# Designing a nanobody against a Dactylosporangium S1 motif protein

The site on this S1 motif domain-containing protein from Dactylosporangium mixes aromatic and aliphatic side chains with acidic and basic ones across its strands and loops. A binder has to cover the nonpolar surface while leaving each nearby charge access to water or a polar partner.

Target sequence: MTRSEGWDQFAATHRAGDVVDGVVTRLAPFGVFLYVGGDVPALLVTDARPAVGTTLPVRVKEIDPVKHRVALTEA

Starting nanobody (VHH): QVQLQESGGGLVQAGGSLRVSCAASGRSVSDFVMAWFRQAPGKEREFLAAMFISGSTTYGDSVRGRFTISRDYAKNSVDLQLDGLRPEDTAVYYCAAYDPSSTRSLGDYFGYWGQGTQVTVSS

Co-folded model of the target and the binder:
Amino acid sequence: MTRSEGWDQFAATHRAGDVVDGVVTRLAPFGVFLYVGGDVPALLVTDARPAVGTTLPVRVKEIDPVKHRVALTEA
Amino acid sequence: QVQLQESGGGLVQAGGSLRVSCAASGRSVSDFVMAWFRQAPGKEREFLAAMFISGSTTYGDSVRGRFTISRDYAKNSVDLQLDGLRPEDTAVYYCAAYDPSSTRSLGDYFGYWGQGTQVTVSS
Repeated sequence: MTRSEGWDQFAATHRAGDVVDGVVTRLAPFGVFLYVGGDVPALLVTDARPAVGTTLPVRVKEIDPVKHRVALTEA
Repeated sequence: QVQLQESGGGLVQAGGSLRVSCAASGRSVSDFVMAWFRQAPGKEREFLAAMFISGSTTYGDSVRGRFTISRDYAKNSVDLQLDGLRPEDTAVYYCAAYDPSSTRSLGDYFGYWGQGTQVTVSS
């Protein structure tokens, strides 16, 4: 996994409530890990089980400027 | 705001059972994705079980078939029944809540955590 090169751009151009595309990177029992903005780590807490590599629309819940990651909700 | 308080931990012999409970105050447990985690000394925190708002449940691989999560609306709690306990289940057991409507960002995406309850399994 490359380091996030899109954090500054993502954080400058998005806010809570925005719908963005996320690419599924891993499934966990409590949710789905994704990249948004190309390489920004994100988590959707859900019982949905999309395939790894799938692009799906997700809604920005919170952008964490300390940990450089995004919390998501269902779009 | 919700405050979470775990209870029901203690000492039990291997093969035994315990029920740990996570009481919520301030809001209904049905407003949250509720989860249980545990952490033993020197180990990473481990996911055990989650109860989604819909009522669906998920389990970590190490505990599937032995642990059962449930909601008790009368007590406003989410409980974890721990059956077939082994010495390696010894840990502090933590309750967590995820509020999909909140912007609160604390911890590992679960915005609310209890203080934990110790479970000790003797051989």

All structures and changes in binding here come from computation, not measurement. Residues are numbered sequentially along each chain, without an antibody numbering scheme.

In the starting model, the binder's V33, F47, F52 and F110 cover target P29, F30 and V45, while CDR3 also reaches target L43, K61, E62 and R69. Each round modifies the current lead, initially this design.

## Round 1: T58W/Y98F/R104Q

The variant ranks lower than the starting design. Binder T58 and Y98 hydrogen-bond to the backbone of target P29 and L72, respectively, and both substitutions remove a hydroxyl. R104 only grazes the target. Losing those bonds may matter, but the variant cannot be placed reliably.

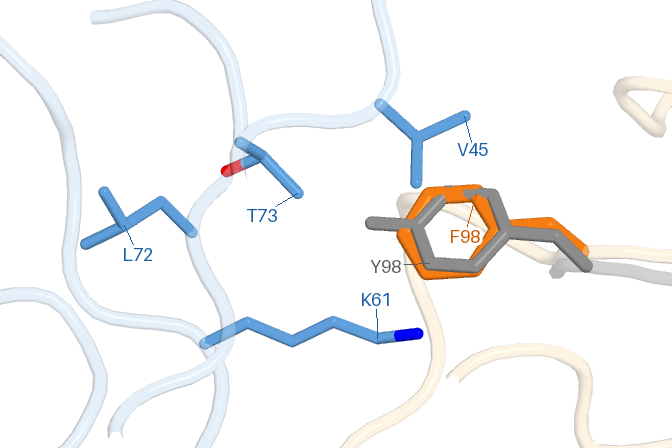
Y98F, with the old side chain in gray, the new one in orange and target V45, K61, L72 and T73 in blue. Dashes in these pictures mark polar contacts in a single prediction; some don't hold up in repeat predictions, and the text doesn't count them.

## Round 2: Y98V/G107W/F110I

Predicted binding is weaker. The binder gives up aromatic rings that lie against target V45, K61 and F30, and gains bulk at G107, whose backbone bonds to target R69. Poorer fit is plausible, though the new contacts are uncertain.

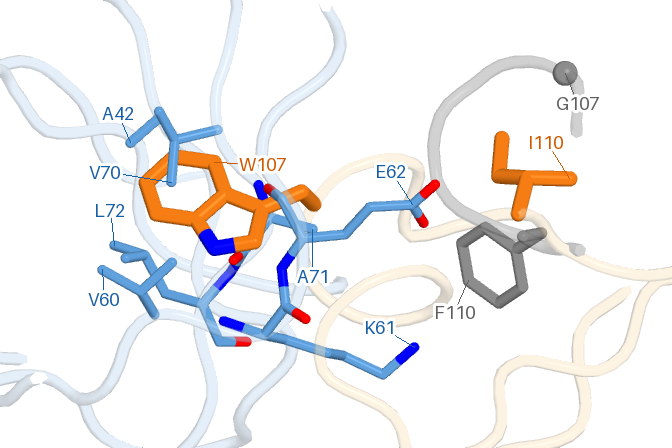
G107W/F110I laid onto the earlier pose, near target K61, E62, V70 and A71.

## Round 3: F52W/Y59E/Y98R

This combination comes out far behind in the prediction. Binder F52 sits against target F30, V45, T46 and D47, where tryptophan may be too large, and arginine at 98 could repel target K61. Binder Y59 is peripheral. No dependable structure emerges to test either idea.

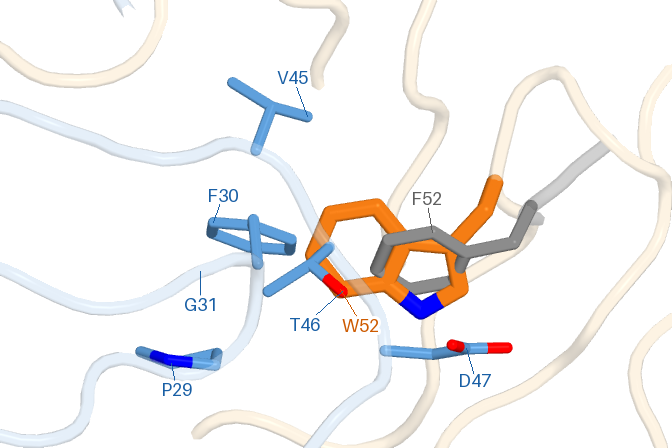
F52W beside target F30, V45, T46 and D47.

## Round 4: Y98D/S105V/L106G

The variant ranks higher and becomes the current lead. Binder D98 keeps tyrosine's contact with target V45, gives up the bond to L72 and forms a salt bridge with K61. Binder V105 replaces serine's hydrogen bonds to target E62 with packing against K61 and E62, and G106 brushes E62 where leucine had no steady partner.

Elsewhere, binder D108 gains a salt bridge to target R69 and binder F110 reaches target V45, while binder S102 loses its backbone bond to K61. Charge pairing is a likely benefit, but this round does not separate the substitutions.

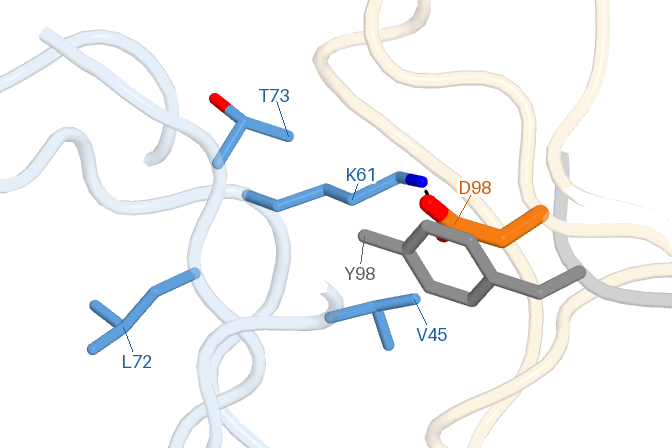
Y98D beside target V45, K61, L72 and T73.

## Round 5: D99W/R104W/G106Y

These substitutions are predicted to diminish binding sharply. In the current lead, binder D99 bonds to target K61 through its backbone, G106 skims target E62, and R104 has no lasting contact. So much aromatic bulk may distort CDR3, although the variant's placement is unresolved.

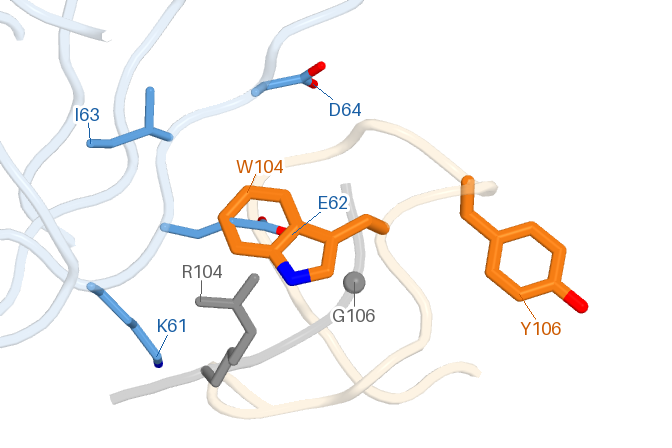
R104W/G106Y laid onto the earlier pose, near target K61, E62, I63 and D64.

## Round 6: G107K/Y109F/F110G

The design ranks below the current lead. Binder K107 makes a backbone hydrogen bond to target R69, which glycine only approached. However, removing the F110 ring vacates target F30 and V45, and the ring at binder 109 moves there from target L43, R69 and A71. One aromatic side chain apparently cannot cover both patches.

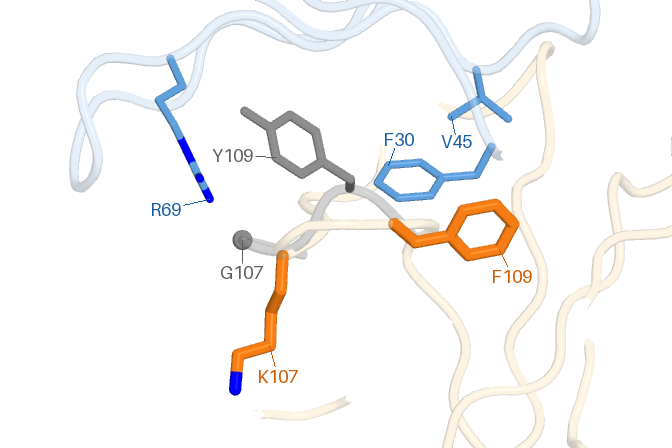
Y109F/G107K near target F30, V45 and R69, with the old binder laid onto the new pose.

## Round 7: D99W/D108A/F110Y

Predicted binding is much weaker. Alanine cannot keep binder D108's salt bridge to target R69, and tyrosine at 110 adds a hydroxyl near nonpolar target F30 and V45. Tryptophan at 99 might also disturb the backbone bond to target K61. Without a trustworthy pose, these remain possibilities.

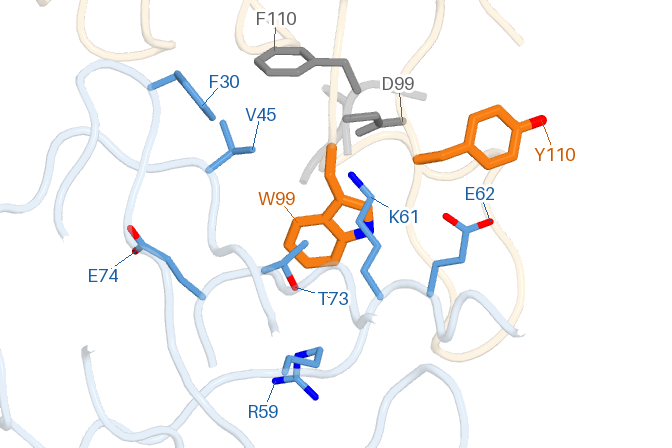
D99W/F110Y laid onto the earlier pose, near target F30, V45, K61 and T73.

## Round 8: V33L/F52H/D108N

The variant falls far behind in the prediction. Leucine enlarges a binder side chain already touching target V45, histidine puts a more polar ring by target F30, and asparagine removes the charge facing target R69. Any of these could hurt, and the modelled complex is too uncertain to distinguish them.

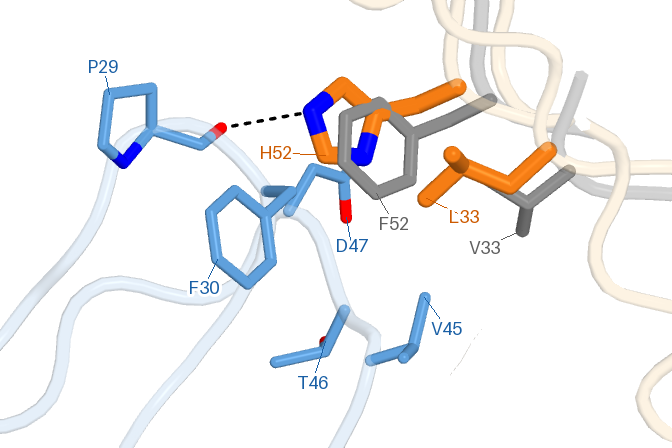
F52H/V33L beside target F30, V45, T46 and D47.

## Round 9: I53R/T58S/T103Y

Predicted binding is stronger, and all three substitutions carry forward. Binder Y103 keeps threonine's contact with target A16 and extends to K61. Binder S58 preserves the hydrogen bond and packing at target P29, while position 53 still has no stable partner. Binder F52 loses contact with target V45. The added reach at 103 may explain the gain, but it is not tested alone.

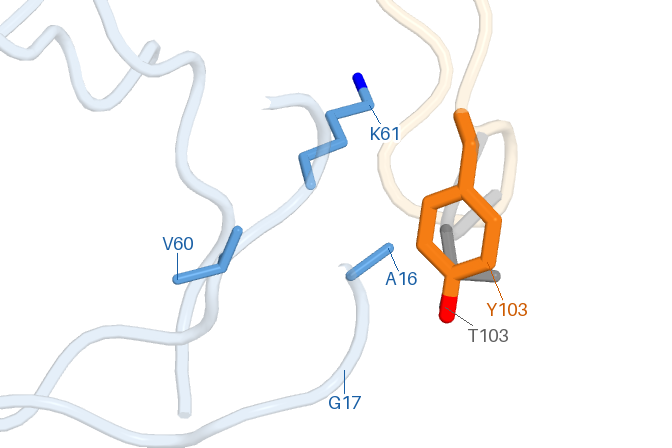
T103Y beside target A16, G17, V60 and K61.

## Round 10: S56G/S58W/S102I

This set ranks far lower. It removes the binder hydroxyls that bond to target D47 and the P29 backbone, and changes S102, which lies at the fringe of target K61. The variant has no reliable pose, but as in round 1, tryptophan may be a poor fit for a small polar position.

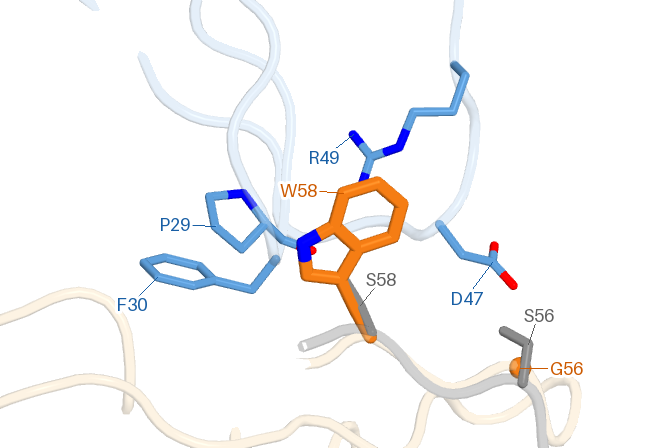
S58W/S56G beside target P29, F30, D47 and R49.

## Round 11: S101R

This substitution is predicted to boost binding greatly, making the variant the current lead. Serine had no steady contact and arginine only grazes target K61, so direct contacts do not explain the gain.

The neighbors do change. Binder Y103 leaves target A16 for E62 and A71, and binder V105 reaches target P65. Binder S58 and Y109 lose packing against target P29 and A71, respectively. Arginine may act indirectly by favoring a different seating of CDR3.

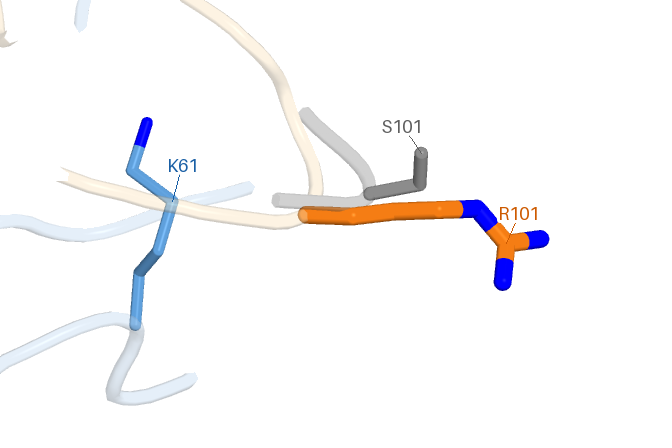
S101R beside target K61.

## Round 12: Y103K

Predicted binding drops steeply. Binder Y103 rests against target K61, E62, D64 and A71, whereas lysine makes only glancing contact with K61 and E62. Binder P100 also loses its backbone bond to target T73, and V105 leaves target P65 and V66. Despite the nearby acids, a broad ring seems more useful here than a flexible positive side chain.

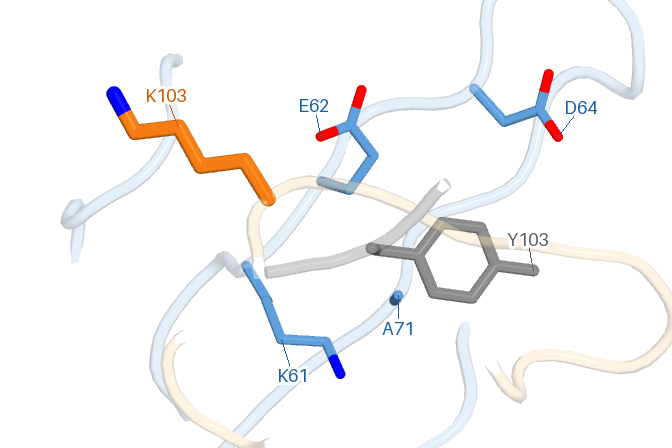
Y103K beside target K61, E62, D64 and A71.

## Round 13: D98N

The variant ranks far below the current lead. Binder N98 still touches target V45 but loses the salt bridge to K61, and the neighboring contact changes of round 11 reverse. Because asparagine is nearly the same size as aspartate, this is good evidence that the prediction depends on the negative charge.

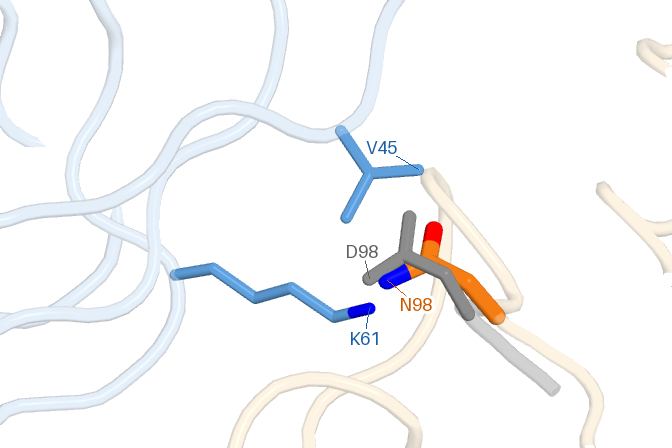
D98N beside target V45 and K61.

## Round 14: D98W/D99S/Y103G

Together these give much weaker predicted binding. Binder W98 contacts target V45 and T73 but cannot form a salt bridge with K61, and G103 gives up the ring's packing. Binder S99 retains the backbone bond to K61. New contacts elsewhere, including binder S102's backbone bond to K61, apparently do not compensate.

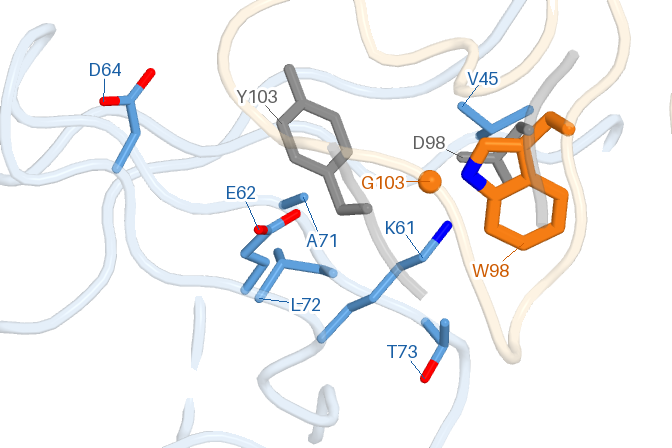
D98W/Y103G beside target V45, K61, E62, A71 and T73.

## Round 15: G106W/D108Y/Y109H

The prediction puts this design far behind. The binder shifts: Y108 lies against target L43, R69 and A71, and H109 bonds to the backbone of target L43 and L72. The salt bridges to target K61 and R69 both disappear, as does binder 106's backbone bond to target D64. The new contacts seem a poor exchange for those pairings.

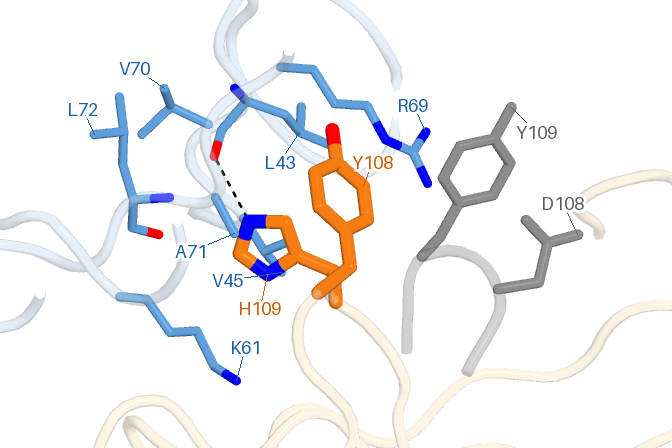
Y109H/D108Y near target L43, K61, R69 and L72, with the old binder laid onto the new pose.

## Round 16: Y59F/S102D/Y103F

This variant ranks much lower. Binder F103 keeps target K61 but loses E62, D64 and A71, while positions 59 and 102 remain marginal. Binder V105 and G106 lose their contacts along target D64 to V66. The Y103 hydroxyl may help seat the loop, but the added charge at 102 could also be responsible.

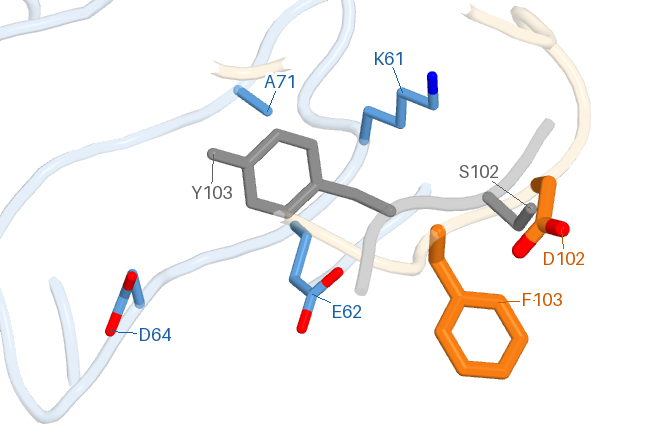
Y103F/S102D beside target K61, E62, D64 and A71.

## The final design: I53R/T58S/Y98D/S101R/T103Y/S105V/L106G

The best design is the lead from round 11, which includes the substitutions of rounds 4 and 9. It ranks far above the start, and its interface is modelled with confidence.

Final sequence: QVQLQESGGGLVQAGGSLRVSCAASGRSVSDFVMAWFRQAPGKEREFLAAMFRSGSTSYGDSVRGRFTISRDYAKNSVDLQLDGLRPEDTAVYYCAADDPRSYRVGGDYFGYWGQGTQVTVSS

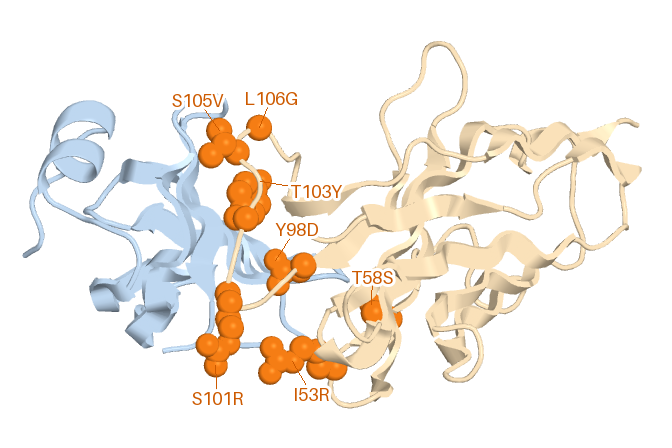
The final complex, with the target in pale blue, the binder in pale orange and side chains that differ from the start as orange spheres.

## What this target wants from a binder

The predictions favor nonpolar coverage flanked by paired charges. Binder F37, F47, F52, Y109 and F110 surround target F30, while binder V33 and F110 cover target V45. Aspartates at binder 98 and 108 meet target K61 and R69. The evidence is firmest at 98, since 108 changes only alongside other positions. Small hydroxyl side chains at binder 54, 56 and 58 bond to target D47 and the P29 backbone.

In CDR3, the predictions favor arginine at 101, probably for an indirect effect, and tyrosine at 103 against target K61, E62, D64 and A71. Compact V105 and G106 follow the target loop from D64 to V66.

The clearest things to avoid are neutralizing binder D98 and exchanging Y103 for lysine. Combined substitutions also argue, less directly, against removing the charge at 108 or the ring at 110, and against bulky aromatics at 58, 99, 106 and 107.